# Side-chain replacements in a nanobody designed against a *Pseudomonas* monooxygenase

The target is a *Pseudomonas* protein annotated as an antibiotic biosynthesis monooxygenase, possibly represented here by a single domain. The site addressed by the nanobody spans a helical surface and neighbouring β-strands, and mixes hydrophobic side chains with polar and charged ones.

Target sequence: MTLSPTFTSLASLRARNGRSEELGERLLALVEPARRIEGCISHEVLRAPDDPDLWLLQGCWANQAALEHYCDGTCGQCLADVLQGTLVLEARYFTDHA

Starting nanobody: EVQLVESGGGLVQPGGSLRLSCAASGFTSSVLQYGWFRQAPGQEREFVALILWGGGYTDYSDSAKGRFTISRDNAKNTVYLQMNSLKPEDTGVYFCAASSVYRPDEIPPADFYWGQGTQVTVSS

Co-folded model of the target and the binder:
């Protein structure tokens, strides 16, 4: 059985004290632009169930070019803008290829 | 295991240029940020330049602005520092650093991985 290759991304962002709801709103605004990228299978914002200050941006991409476009293009710029603001205490980013 | 390997250092005259490279390997997650730091003998390591993965943000120390450019090649897991208009005060060991974590209030973050450094000497 041959599986289609998939590429995943996960950004983990921790809100500064008292800023979690605003961070969530800013991250939610990034979802539709990411979904418009050719090759985007899915892109979602989730709030961590056990940590109200922790937000997750998850993506699934059809190929490496789509993931690179997400990472190096408009979405990377938008995420950097969120990181530069007053909303985020820390961020982590993971990618994988299954 | 995580490794960062710097190269491109050397001896150069004032006004000259060097291009430093840092090849990263062994990371199990994406590198979110790369940095270059430098250290003169008897001094603490000082910030030179920072780039976030995704290309949207770079930052430079006051002494580096306008003369140095940080860049990256994510396909090769490599970060570069182009240093132009070099001055004797730029002399030192230049360290590459990388982390999968960005914290705007803590640069460098405690969980940076560091290279062993490459010597840059600017002298007549």
């Amino acid at each position: 059985m041959t599986l289609s290759p998939t590429f995943t991304s996960l950004a983990s962002l921790r809100a500064r004290n008292g800023r979690s709801e605003e961070l969530g709103e800013r991250l939610l605004a990034l979802v539709e632009p990411a979904r418009r990228i050719e090759g985007c299978i899915s892109h979602e914002v989730l709030r961590a169930p056990d940590d109200p200050d922790l937000w997750l941006l998850q993506g699934c991409w059809a190929n490496q070019a789509a993931l690179e476009h997400y990472c190096d293009g408009t979405c990377g710029q938008c995420l950097a803008d969120v990181l530069q603001g007053t909303l985020v205490l820390e961020a982590r980013y993971f990618t994988d290829h299954a | 295991e995580v490794q960062l390997v710097e190269s491109g250092g050397g001896l150069v005259q004032p006004g000259g240029s060097l291009r430093l490279s840092c090849a990263a390997s062994g990371f199990t997650s994406s590198v979110l940020q790369y940095g270059w730091f430098r250290q003169a003998p008897g001094q603490e390591r000082e910030f030179v330049a920072l780039i976030l993965w995704g290309g949207g943000y770079t930052d430079y120390s006051d002494s580096a602005k306008g003369r140095f450019t940080i860049s990256r090649d994510n396909a090769k897991n490599t970060v570069y520092l182009q240093m132009n208009s070099l001055k004797p005060e730029d002399t030192g060991v230049y360290f590459c650093a990388a982390s999968s974590v960005y914290r705007p209030d803590e640069i460098p973050p405690a969980d940076f991985y560091w290279g062993q450094g490459t010597q840059v000497t600017v002298s007549s």

All structures and outcomes below are computed predictions, which real binding may not follow. Residues are numbered sequentially along each chain, without an antibody numbering scheme. Each mutant is made from the best design so far and compared with it.

## 1. Trp53Phe and Tyr102Phe

Combining Trp53Phe in CDR2 with Tyr102Phe in CDR3 leaves the prediction essentially unchanged, and the starting design stays. Trp53 rests against the target's Cys71 and Tyr93, whereas phenylalanine meets Leu79, Ala80, Leu83 and Tyr93, finding other hydrophobic partners. Phe102 keeps the contact with target Leu83 and the backbone hydrogen bond to Ala91, suggesting that the tyrosine hydroxyl is dispensable.

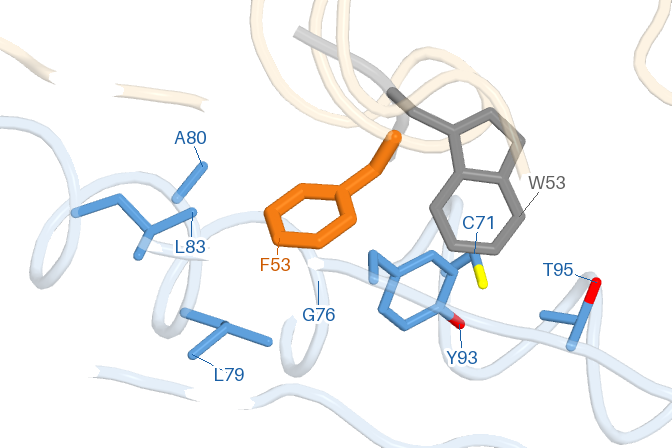
Trp53Phe, with the old side chain in gray, the new one in orange, and target residues including Cys71, Leu79, Leu83 and Tyr93 in blue. These views use one predicted model apiece and draw its polar contacts as dashes; only those that persist from model to model count as bonds in the text.

## 2. Tyr102His and Pro104Ala

The CDR3 replacements Tyr102His and Pro104Ala give a predicted loss. Before the change, Tyr102 engages the target's Leu83 and Ala91, while Pro104 only grazes Arg16, Leu83, Val88 and Leu89. The mutant cannot be placed reliably on the target. A more polar ring or a more flexible loop could be responsible.

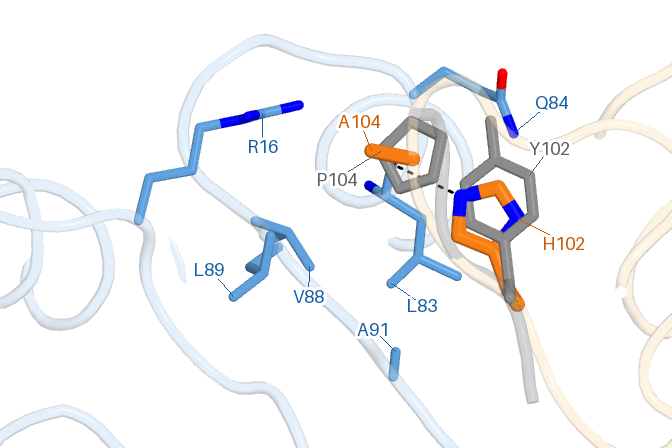
Tyr102His and Pro104Ala, shown with target Arg16, Leu83, Leu89 and Ala91.

## 3. Ser29Asp

Ser29Asp in CDR1 makes no appreciable predicted difference and is not retained. Both side chains lie against the target's Phe94, and the added carboxylate finds no charged partner.

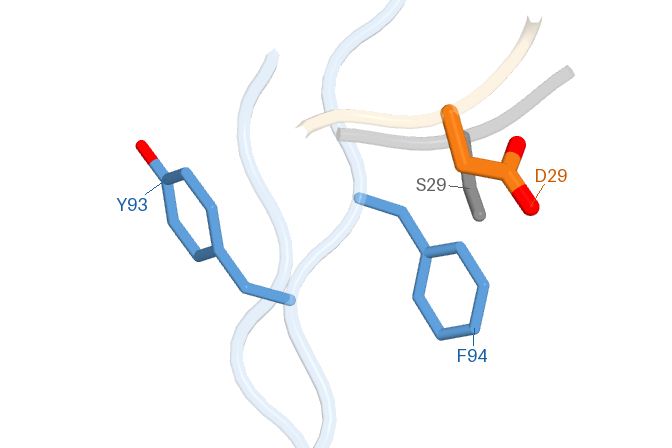
Ser29Asp beside target Tyr93 and Phe94.

## 4. Tyr57Trp

Tyr57Trp in CDR2 is predicted to be neutral, so tyrosine stays. The larger ring keeps the contact with target Gln84 and also reaches Ala80, but extra aromatic surface against this helix appears to offer little.

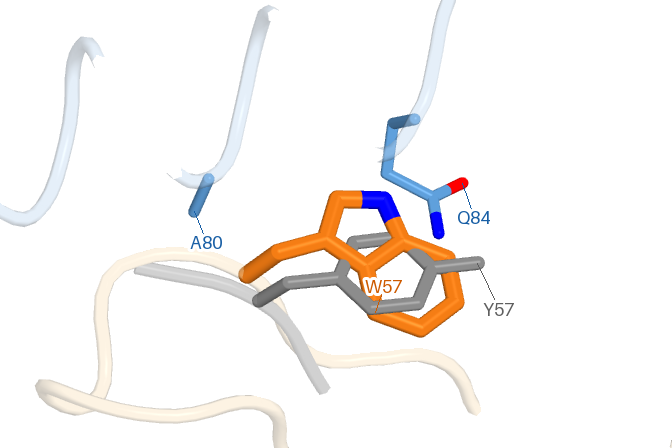
Tyr57Trp beside target Ala80 and Gln84.

## 5. Ser29Leu

Ser29Leu produces a large predicted gain and becomes the best design so far. Where serine touches the target's Phe94, leucine lies among Phe7, Gln64, Glu68 and Thr95, bridging strand and helix residues. Its branched hydrocarbon probably buries surface against the aromatic ring and the aliphatic parts of the polar residues, as neither serine nor aspartate can.

The rest of the interface adjusts too. Binder Leu52 gains contact with target Leu83, and binder Ser100 forms a backbone hydrogen bond with target Tyr93. The binder's Ser30 and Leu32 give up contacts with target Tyr93 and Arg92, respectively.

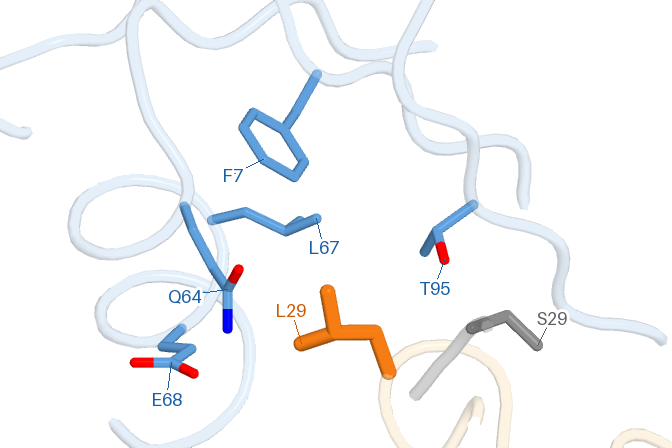
Ser29Leu among target Phe7, Gln64, Glu68 and Thr95, with the old binder superimposed on the new pose.

## 6. Leu29Thr and Pro104Ile

A large predicted loss follows from Leu29Thr with Pro104Ile. No dependable model of the complex emerges, so the new contacts are unknown. Threonine may be too short and polar to replace leucine against target Phe7, Gln64 and Glu68, while removing proline may loosen CDR3. The two effects cannot be separated.

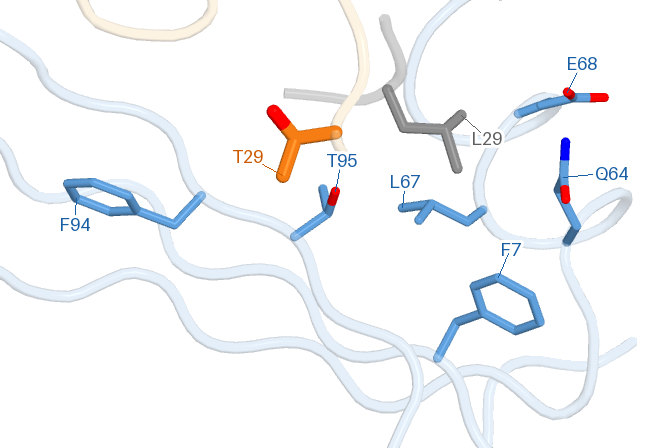
Leu29Thr near target Phe7, Gln64, Glu68 and Thr95, with the mutant superimposed on the earlier design's pose.

## 7. Tyr102Trp and Asp105Arg

Together, Tyr102Trp and Asp105Arg bring a predicted loss. Tryptophan preserves the contacts with target Leu83 and Ala91 and adds a hydrogen bond to the Leu83 backbone. Asp105, however, forms a salt bridge with target Arg16, and the arginine replacing it has no stable partner. The charge reversal is the likelier cause, although it is not tested alone.

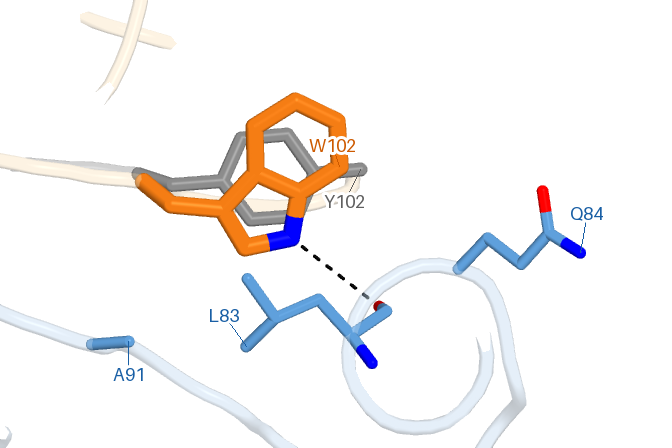
Tyr102Trp with target Leu83, Gln84 and Ala91.

## 8. Tyr57Val and Val101Leu

The mutant carrying Tyr57Val and Val101Leu shows a large predicted loss. Local contacts do not explain it: Val57 adds target Ala80 to the existing Gln84 contact, and Leu101 in CDR3 adds target Glu90 to Arg92. Farther away, binder Leu29 leaves target Phe7, Gln64 and Glu68 for Phe94. The pair may therefore shift the nanobody enough to undo the benefit of Ser29Leu.

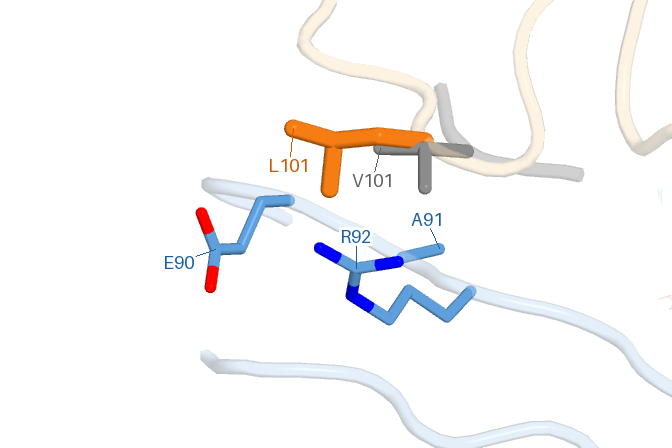
Val101Leu beside target Glu90, Ala91 and Arg92.

## 9. Val101Gly and Pro104Phe

Val101Gly with Pro104Phe results in a large predicted loss. Glycine gives up most of valine's contact with target Arg92. Phe104 presses against target Arg16 and Leu89 and forms a backbone hydrogen bond with the latter, but the salt bridge from binder Asp105 to Arg16 disappears. So do the contacts of binder Leu52 and Asn74 with target Leu83 and Asp72. New interactions, including a salt bridge from binder Asp111 to target Arg92, apparently do not compensate.

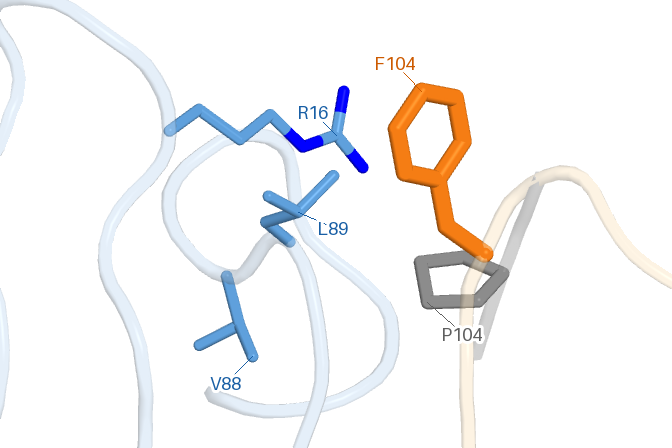
Pro104Phe with target Arg16, Val88 and Leu89.

## 10. Phe27Ile and Leu52Ile

The prediction hardly moves with Phe27Ile in CDR1 and Leu52Ile in CDR2, and neither is kept. Position 27 loses its contact with target Thr95. Ile52 only brushes target Ala80 and Leu83, whereas leucine sits against Leu83. Neither original contact seems essential.

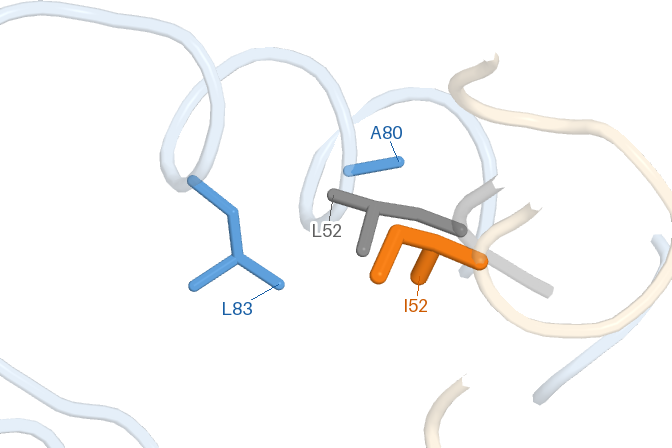
Leu52Ile near target Ala80 and Leu83.

## 11. Gly55Leu and Tyr102Asn

Pairing Gly55Leu in CDR2 with Tyr102Asn leads to a large predicted loss. Gly55 originally makes only glancing contact with target Gln77, and the mutant's placement is too uncertain to assign new contacts. Leucine may strain a turn suited to glycine, or the small, polar asparagine may fail to cover target Leu83 as tyrosine does.

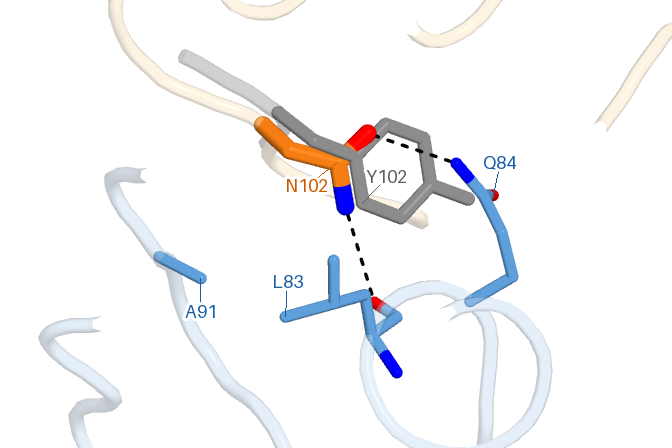
Tyr102Asn shown with target Leu83, Gln84 and Ala91.

## 12. Phe27Thr and Tyr57Ser

Phe27Thr and Tyr57Ser yield a predicted gain, and both are carried forward. Thr27 loses phenylalanine's contact with target Thr95. Where Tyr57 leans on target Gln84, serine fits against Ala80 and Gln84 and hydrogen-bonds to Gln77 and Asp81. Target Gln84 also gains a contact with binder Leu52 and a hydrogen bond to the backbone of binder Thr58.

A small hydroxyl side chain plausibly lets CDR2 settle against the polar groups of this helix. The contacts point to Ser57, but a contribution from Thr27 cannot be excluded.

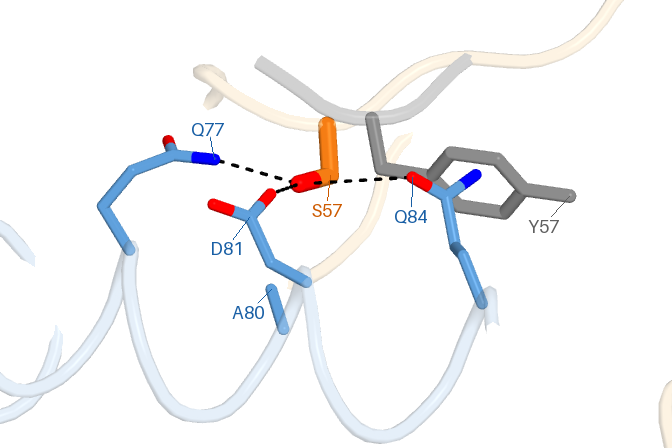
Tyr57Ser beside target Gln77, Ala80, Asp81 and Gln84.

## 13. Gln33Leu and Gly56Ser

With Gln33Leu in CDR1 and Gly56Ser in CDR2 there is a predicted gain, making this mutant the best design so far. Gly56 hydrogen-bonds to target Gln77 through its backbone, while serine both hydrogen-bonds to that residue and rests against it. Binder Tyr102 gains contact with target Gln84, although binder Ser57 and Leu52 release target Gln77 and Leu83, respectively. Position 33 has no persistent target contact in either form, so any effect there is probably indirect. Neither replacement can be credited alone.

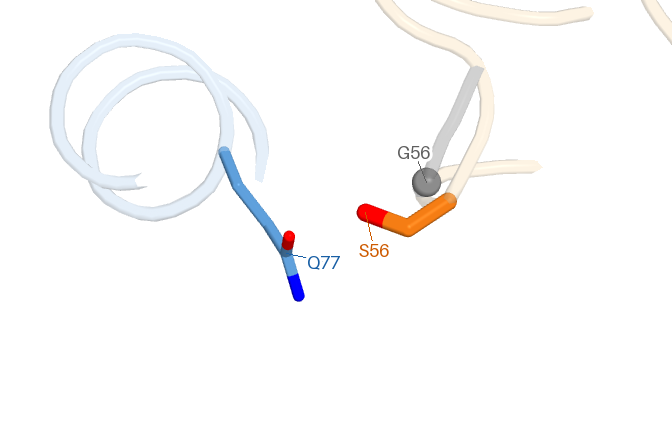
Gly56Ser next to target Gln77.

## 14. Leu32Ile and Leu52Met

Introducing Leu32Ile and Leu52Met causes a predicted loss. Leu32 in CDR1 spans the target's Leu83, Ala91 and Tyr93, but isoleucine, which branches nearer the backbone, retains only Tyr93. Met52 adds target Leu83 to its contacts with Ala80 and Gln84, yet Gln84 loses its packing with binder Ser57 and its hydrogen bond to binder Thr58. Either poorer hydrophobic fit or a displaced CDR2 could account for the result.

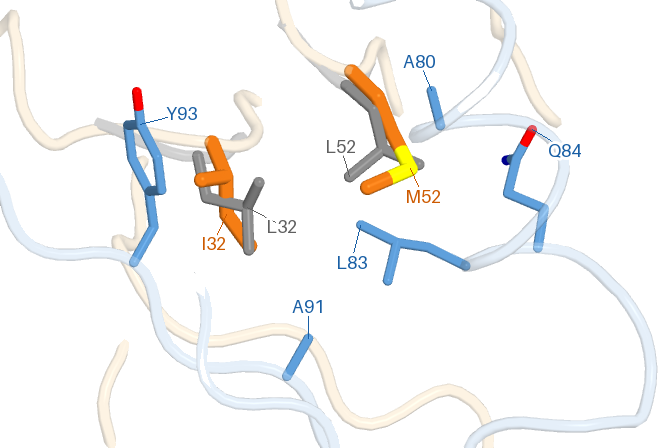
Leu52Met and Leu32Ile with target Ala80, Leu83, Gln84, Ala91 and Tyr93.

## 15. Trp53Tyr

On its own, Trp53Tyr gives a predicted loss. Tryptophan now contacts target Tyr70, Cys71, Gly76, Leu79 and Tyr93, and tyrosine misses the first two. Binder Tyr102 also parts from target Gln84. Since phenylalanine is tolerated in the first mutant, ring size may not be the whole explanation. The hydroxyl may suit this largely nonpolar patch poorly, or the interface may have come to depend more on tryptophan.

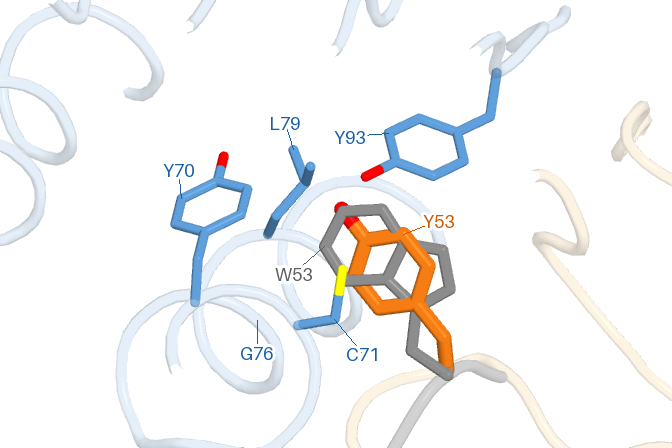
Trp53Tyr among target Tyr70, Cys71, Gly76, Leu79 and Tyr93.

## 16. Pro104Tyr

The outcome of Pro104Tyr is a predicted loss. In place of proline's light contacts, tyrosine lies against target Arg16 and Leu89 and makes a backbone hydrogen bond with Leu89. As in the Phe104 mutant, binder Asp105 loses its salt bridge to Arg16. An aromatic ring here seems to displace an interaction worth more than the packing it adds.

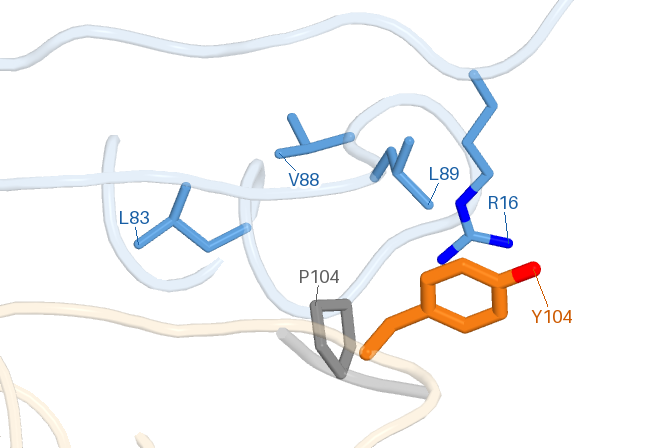
Pro104Tyr with target Arg16, Leu83, Val88 and Leu89.

## What the target asks of a binder

The best design overall is mutant 13, which carries Phe27Thr, Ser29Leu, Gln33Leu, Gly56Ser and Tyr57Ser. It represents a large predicted gain over the starting nanobody, and its interface is modelled with confidence.

Final sequence: EVQLVESGGGLVQPGGSLRLSCAASGTTLSVLLYGWFRQAPGQEREFVALILWGGSSTDYSDSAKGRFTISRDNAKNTVYLQMNSLKPEDTGVYFCAASSVYRPDEIPPADFYWGQGTQVTVSS

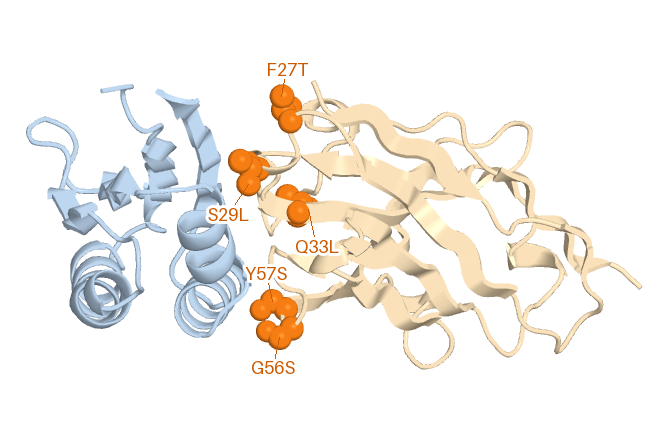
The final complex, with the target in pale blue, the binder in pale orange and the side chains that differ from the start as orange spheres.

The predictions favor hydrophobic anchors in CDR1 and CDR2. The clearest is leucine at binder position 29, against target Phe7, Gln64 and Glu68. Leucine at 32 and tryptophan at 53 cover the nonpolar surface around target Tyr93. Along the target helix bearing Gln77, Asp81 and Gln84, small hydrogen-bonding residues appear to suit binder positions 56 and 57, although each serine arrives with a second replacement.

In CDR3, the favored arrangement joins the backbones of binder Ser100 and Tyr102 to target Tyr93 and Ala91. It keeps valine at 101, a large aromatic ring at 102 against target Leu83, and proline at 104. Binder Arg103 and Asp105 supply charges complementary to target Glu90 and Arg16.

The predictions disfavor tyrosine at binder positions 53 and 104. On the weaker evidence of paired replacements, they also argue against other substitutes for Pro104, smaller polar residues at 102 and a positive charge at 105. Added local contact is not expected to help when it dislodges binder Leu29, loosens the hold of CDR2 on target Gln84 or breaks the salt bridge to target Arg16.